A lone tryptophan sits amid the leucines, tyrosines and acidic side chains of this binding site on a bacterial sulfatase-modifying factor enzyme-like domain-containing protein. A 63-residue minibinder meets it with two helices. All structures and outcomes here come from computed models assessed at the interface, not from measurements.

Target sequence: MKKKLIPETVRVEVKGQRVEIGRFEVTRAQWAAFKPSYHFSPETANLPVSGLSFEDAQKYVQWLSQLTGEKYRLPRVAELESLSKKAKTGNTLDYWAGYTLNYDDAQQLQQFLKKKGQLTLLLPVDYFAPSGPELIFGLGGNVAEWAVNEQGQGQIVGRCAWTPEDQKTKYTPPLTYVGLRVLKEIPKEK

Starting binder sequence: MSDKSKIIIRQLINRAYVVYFLIKRRYKKANKNGGSDDDKKEILKTFLKGVLKILQIILDQFR

Co-folded model of the target and the binder:
Amino acid sequence: MKKKLIPETVRVEVKGQRVEIGRFEVTRAQWAAFKPSYHFSPETANLPVSGLSFEDAQKYVQWLSQLTGEKYRLPRVAELESLSKKAKTGNTLDYWAGYTLNYDDAQQLQQFLKKKGQLTLLLPVDYFAPSGPELIFGLGGNVAEWAVNEQGQGQIVGRCAWTPEDQKTKYTPPLTYVGLRVLKEIPKEK
Amino acid sequence: MSDKSKIIIRQLINRAYVVYFLIKRRYKKANKNGGSDDDKKEILKTFLKGVLKILQIILDQFR
């Protein structure tokens, strides 16, 4: 796969409307094109970018729209939830461990990872087999993703690399496991 | 071995380390609460199955 400044998108129908959704989560290399002060080790270029605010995610898609002349935005919550129903597997801790993570284990893992500093559970955006006939990657884990709710506010959607499965619980992923994927609107006249 | 495979292997090894940490906590918790030997054996079996899965994926990177 060629390295690209612009995230690859694929046409899908979501809630009766055709859009182009990012085939992958936005990579660290793609984020660095937007924010040159962002630093990453070159070998991690294909890891998803994470640890960013909703406001920074919005600025990214605004920048991408200006750069390309296309209408990029973050997905809506309902759009991501609809697409994520297709995900069969993903980069989650439960998948690898063979047991359901609970809230206490997730809290202790967060403290453990903070202490280690360099340890991450993230994988390249194209590592796990894609979901559905459109071949969309990362919907079942890796990073949870910023979306826009019905009130226009940021909301984190989806599972990440250590999401506990026991509850669909009140557990919120740490921002170090939250990234984004882009959505490009298709012009109505075409 | 490609740079992409090196990253995947590194991240899988890190994952195995994290799983070991979590299962060690679960095992100690079972001991403290008076868990049966059967409970502790099931925890260890689950850990071993997870590690074997991770190791197989790492081996697949060498094909």
């Amino acid at each position: 796969m060629k390295k690209k400044l612009i995230p690859e998108t694929v046409r899908v129908e979501v809630k009766g409307q055709r859009v182009e959704i990012g085939r992958f989560e936005v990579t660290r290399a793609q984020w660095a094109a937007f924010k040159p002060s962002y630093h990453f080790s070159p070998e991690t270029a294909n890891l998803p970018v994470s640890g960013l605010s909703f406001e920074d995610a919005q600025k990214y898609v605004q920048w991408l729209s200006q750069l390309t002349g296309e209408k990029y935005r973050l997905p809506r919550v309902a759009e991501l939830e609809s697409l994520s129903k297709k995900a069969k597997t993903g980069n989650t801790l439960d998948y690898w461990a063979g047991y359901t993570l609970n809230y206490d284990d997730a809290q202790q893992l967060q403290q453990f990872l903070k202490k280690k500093g360099q340890l991450t559970l993230l994988l390249p955006v194209d590592y796990f087999a894609p979901s559905g006939p459109e071949l969309i990657f990362g919907l079942g884990g890796n990073v949870a993703e910023w979306a826009v709710n019905e009130q226009g506010q940021g909301q984190i959607v989806g599972r990440c690399a250590w999401t506990p499965e026991d509850q669909k619980t009140k557990y919120t992923p740490p921002l170090t496991y939250v990234g984004l994927r882009v959505l490009k609107e298709i012009p109505k006249e075409k | 071995m490609s740079d992409k495979s090196k990253i995947i292997i590194r991240q899988l090894i890190n994952r195995a380390y994290v799983v070991y940490f979590l299962i060690k906590r679960r095992y100690k918790k079972a001991n403290k609460n008076g868990g049966s030997d059967d409970d502790k054996k099931e925890i260890l079996k689950t850990f071993l199955k997870g590690v074997l899965k991770i190791l197989q994926i790492i081996l697949d990177q060498f094909r």

Each step changes binder residues in the parent, the best design so far, which is replaced only when improved upon.

Is Ile7 to Val with Arg15 to Ile a neutral change for binding?

Prediction: No, it is beneficial, and both changes enter the parent. On the first helix, Ile15 gives up arginine's hydrogen bonds to target Asn91 and the Leu121 backbone, settling against Trp96, Leu121 and Leu123. Val7 trades target Pro124 for Leu47. A nonpolar residue plausibly suits the greasy patch around position 15, though neither change can be credited alone.

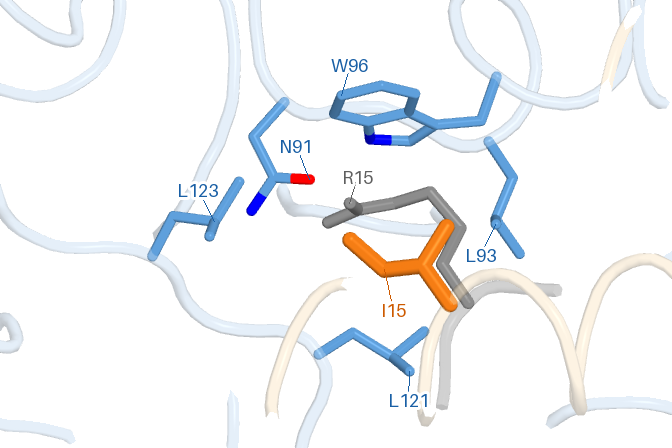
Arg15 to Ile, old side chain gray and new orange, with target Asn91, Trp96, Leu121 and Leu123 in blue. Dashes in these pictures mark polar contacts in a single prediction; the text goes by what most predictions agree on, which may be fewer bonds.

Suppose Leu12 to Met were present. Would this become a poorer binder?

Prediction: No, a better one, and Met12 is carried forward. Leucine touches only target Trp96, while the longer, flexible methionine also reaches Leu123, probably filling the space more completely.

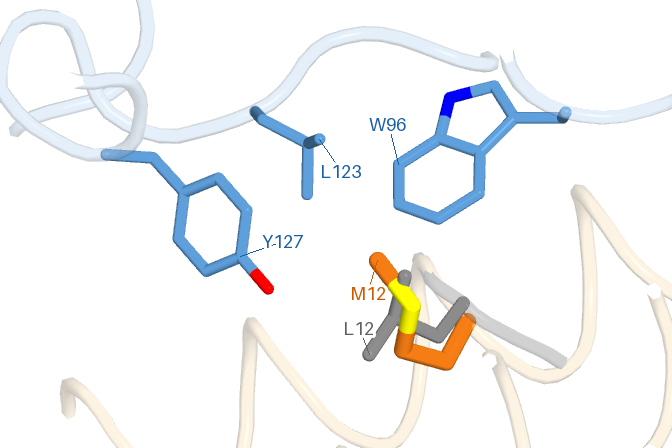
Leu12 to Met beside target Trp96, Leu123 and Tyr127.

Does binding rise after Ile23 to Val?

Prediction: No, it stays about flat, and the parent keeps Ile23. The shorter valine loses steady contact with target Tyr99, suggesting that this contact contributes little.

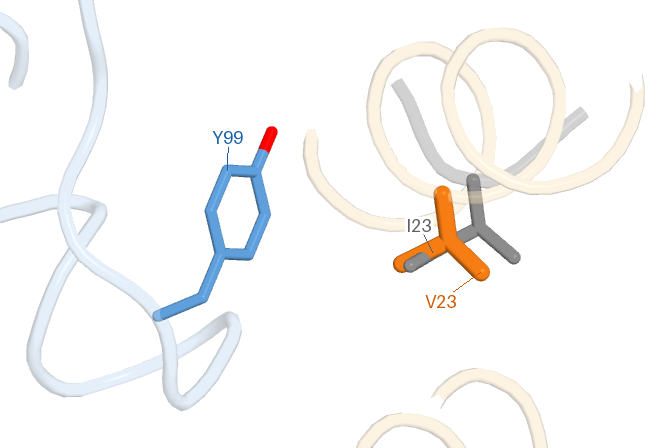
Ile23 to Val near target Tyr99.

Good or bad for binding: Gln11 to Leu with Leu22 to Tyr?

Prediction: Very bad. In the parent, Gln11 hydrogen-bonds to the target backbone at Thr120 and Leu122, and Leu22 rests on target Leu101. Leucine cannot make those bonds, and tyrosine may be too bulky, but the variant cannot be placed reliably, so both explanations are tentative.

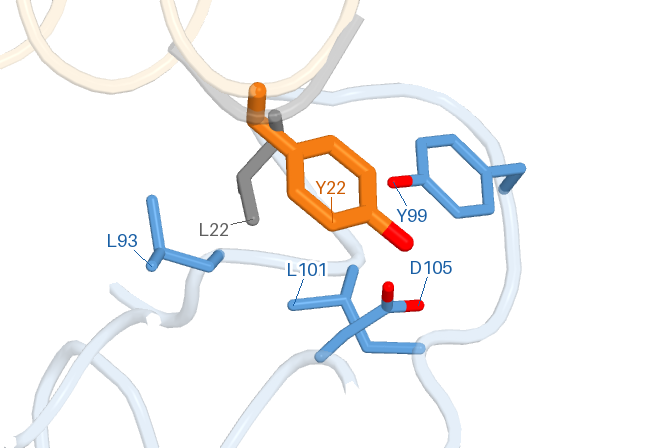
Leu22 to Tyr, overlaid on the parent's pose, with target Leu93, Tyr99, Leu101 and Asp105.

What does Ile15 to Val do to complex formation?

Prediction: Complex formation is strongly disfavored. Valine keeps target Trp96 and adds Leu93, but binder Met12 loses target Leu123 and binder Val19 loses Trp96. Removing one carbon apparently unsettles the neighboring packing.

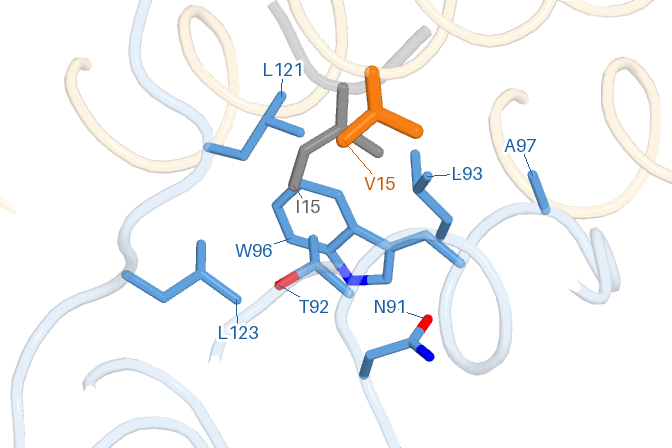
Ile15 to Val among target Leu93, Trp96, Leu121 and Leu123.

How does Asn14 to Leu with Lys29 to His affect affinity?

Prediction: Computed affinity drops sharply. Leu14 lies against target Leu119, Thr120 and Leu121 but forfeits asparagine's hydrogen bond to the Thr120 backbone. His29 loses lysine's salt bridge to target Asp104. Either polar loss could be responsible.

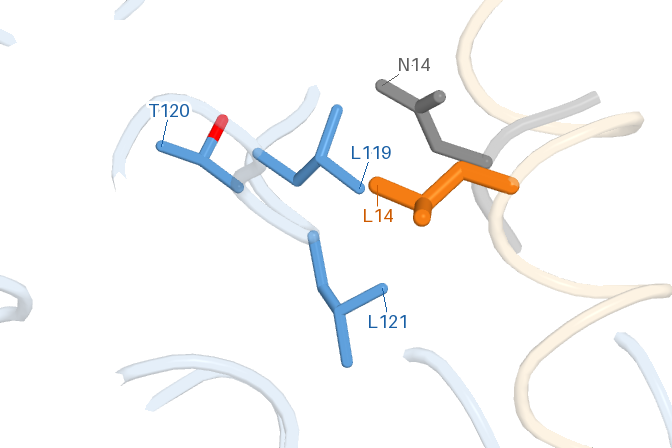
Asn14 to Leu beside target Leu119, Thr120 and Leu121.

Is Ile8 to Glu with Leu22 to Trp neutral for binding?

Prediction: No, it is highly detrimental. No trustworthy arrangement of the complex emerges, so the new contacts are unknown. Glutamate puts a charge where Ile8 meets target Pro124 and Tyr127, and tryptophan may crowd the space by target Leu101.

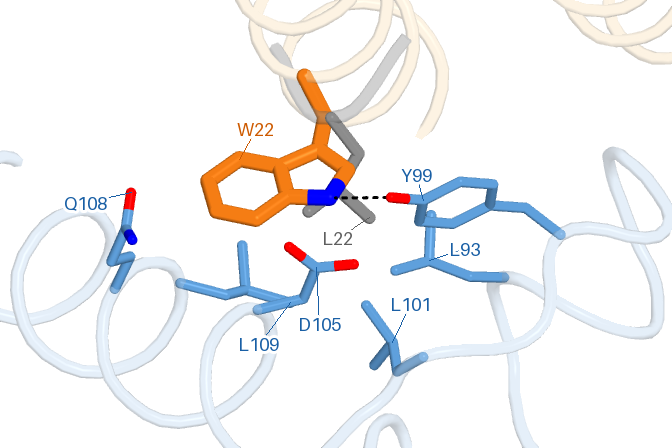
Leu22 to Trp with target Tyr99, Leu101, Asp105 and Leu109.

Suppose Asn14 to Phe were present. Would binding be poorer?

Prediction: Yes, much poorer. The ring reaches further across the target, including Leu113 and Lys116, yet the bond to the Thr120 backbone disappears, as does binder Tyr17's bond to Lys116. Both nonpolar replacements tried at position 14 lose the backbone bond, suggesting that extra packing cannot repay it.

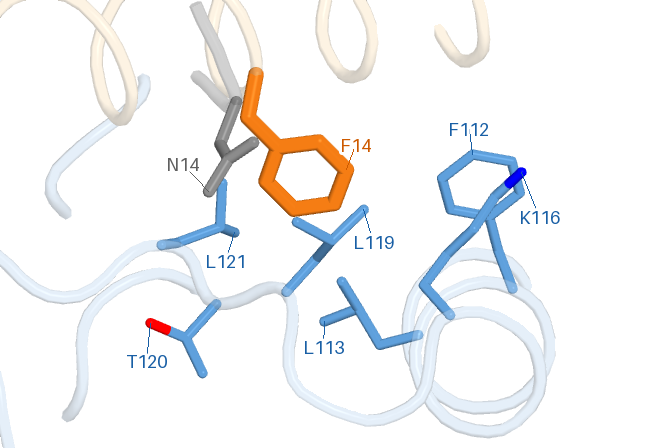
Asn14 to Phe among target Leu113, Lys116, Leu119 and Thr120.

Does binding rise after Arg25 to Lys?

Prediction: No, it falls. Lysine keeps the positive charge and the contact with target Gln108, but loses the salt bridges to Asp104 and Asp105. Arginine's longer reach and broad tip probably let it span both acids.

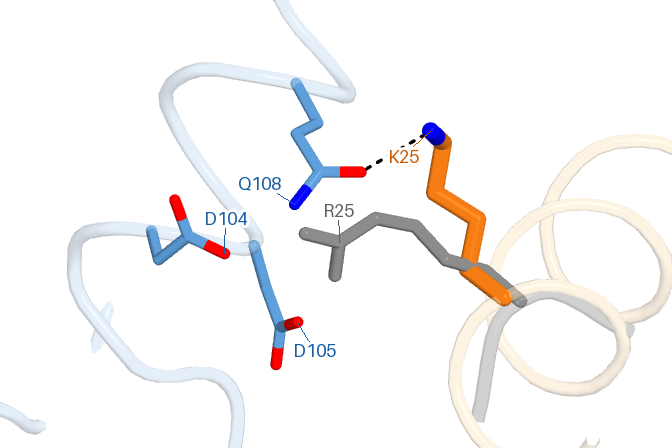
Arg25 to Lys near target Asp104, Asp105 and Gln108.

Good or bad for binding: Asp3 to Glu with Ile15 to Val?

Prediction: Very bad. The longer Glu3 brings its negative charge close to target Glu43, while Val15 again comes with lost packing at binder Met12 and Val19. Valine alone already carries a large penalty, so glutamate's share is unclear.

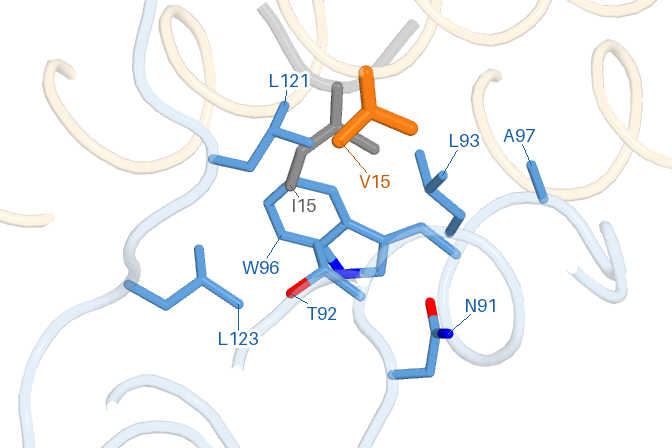
Ile15 to Val with target Leu93, Trp96, Ala97 and Leu123.

What does Lys4 to Tyr with Gly50 to Ser do to complex formation?

Prediction: Complex formation is favored, and both changes join the parent. Tyr4 replaces a salt bridge to target Asp126 with a hydrogen bond and lies against Pro124 and Asp126. On the second helix, Gly50 only grazes target Trp96, whereas serine hydrogen-bonds to its backbone. Either change, or both, may supply the gain.

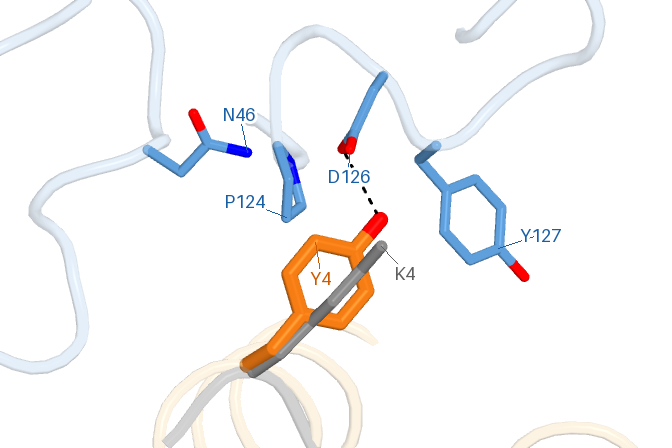
Lys4 to Tyr beside target Pro124, Asp126 and Tyr127.

How does Ile8 to Thr affect affinity?

Prediction: Modelled affinity decreases greatly. The smaller, more polar threonine leaves target Pro124 and Tyr127 and merely brushes Glu43. The binder shifts, and although its Ser5 finds new partners, Tyr4 loses its bond to target Asp126. Ile8 seems to anchor this end of the helix.

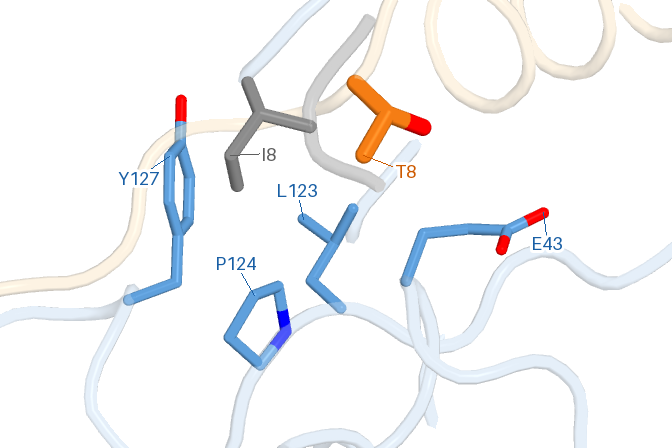
Ile8 to Thr with target Glu43, Pro124 and Tyr127.

Is Arg26 to Tyr with Ser50 to Gly neutral for binding?

Prediction: No, it is strongly detrimental. Where arginine leans on target Tyr99, Tyr26 hydrogen-bonds to Tyr99 and Asp105, but glycine surrenders the bond to the Trp96 backbone. The binder moves, and its Tyr4 parts from target Asp126. The two changes' effects cannot be separated.

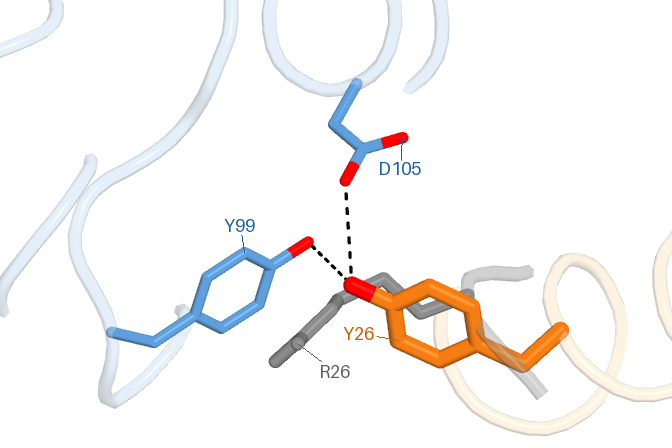
Arg26 to Tyr near target Tyr99 and Asp105.

Suppose Met12 to Leu were present. Would this become a poorer binder?

Prediction: Yes, a far poorer one. Leucine retains target Trp96 but falls short of Leu123, and binder Val19 and Phe21 also lose packing. This reversal supports the idea that methionine's reach matters.

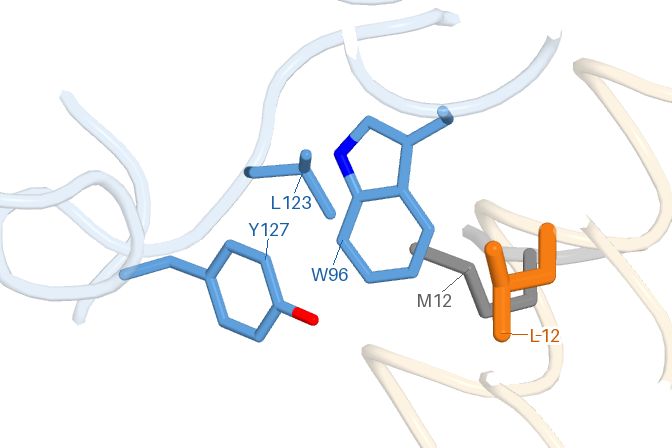
Met12 to Leu beside target Trp96, Leu123 and Tyr127.

Does binding rise after Asp3 to Glu with Ser50 to Asn?

Prediction: No, it falls. Glu3 again approaches the like charge of target Glu43, and Asn50 bonds to the target backbone at Ala97 instead of Trp96. Repulsion, the relocated bond or both could explain the decline.

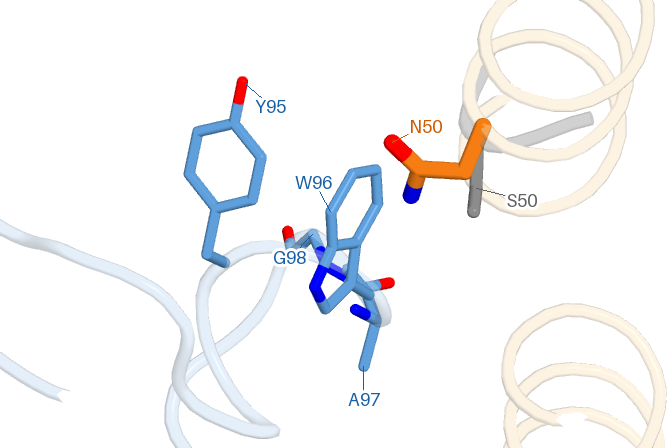
Ser50 to Asn with target Tyr95, Trp96, Ala97 and Gly98.

The best design carries Lys4 to Tyr, Ile7 to Val, Leu12 to Met, Arg15 to Ile and Gly50 to Ser. Its interface is confidently modelled, and it is predicted to bind far better than the starting design.

Final binder sequence: MSDYSKVIIRQMINIAYVVYFLIKRRYKKANKNGGSDDDKKEILKTFLKSVLKILQIILDQFR

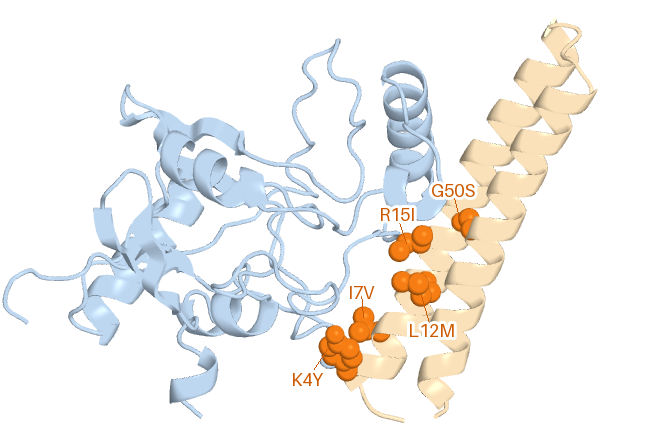
The final complex, target pale blue and binder pale orange, with side chains that differ from the start as orange spheres.

The predictions favor a closely fitted nonpolar core around target Trp96, with long, flexible methionine at binder position 12 and isoleucine at 15, plus Ile8 against target Pro124 and Tyr127. Around that core they favor specific polar partners: binder Asn14, and probably Gln11, for the target backbone near Thr120, and Arg25 for target Asp104 and Asp105. Binder Tyr4 and Ser50 are favored as a pair, bonding to target Asp126 and the Trp96 backbone.

They disfavor shortening binder residues 8, 12 or 15, exchanging Asn14's hydrogen bond for bulk, and treating lysine as a substitute for Arg25. Aromatics at 22 and glutamate at 3 are also suspect, though seen only alongside other changes, while position 23 tolerates a smaller valine.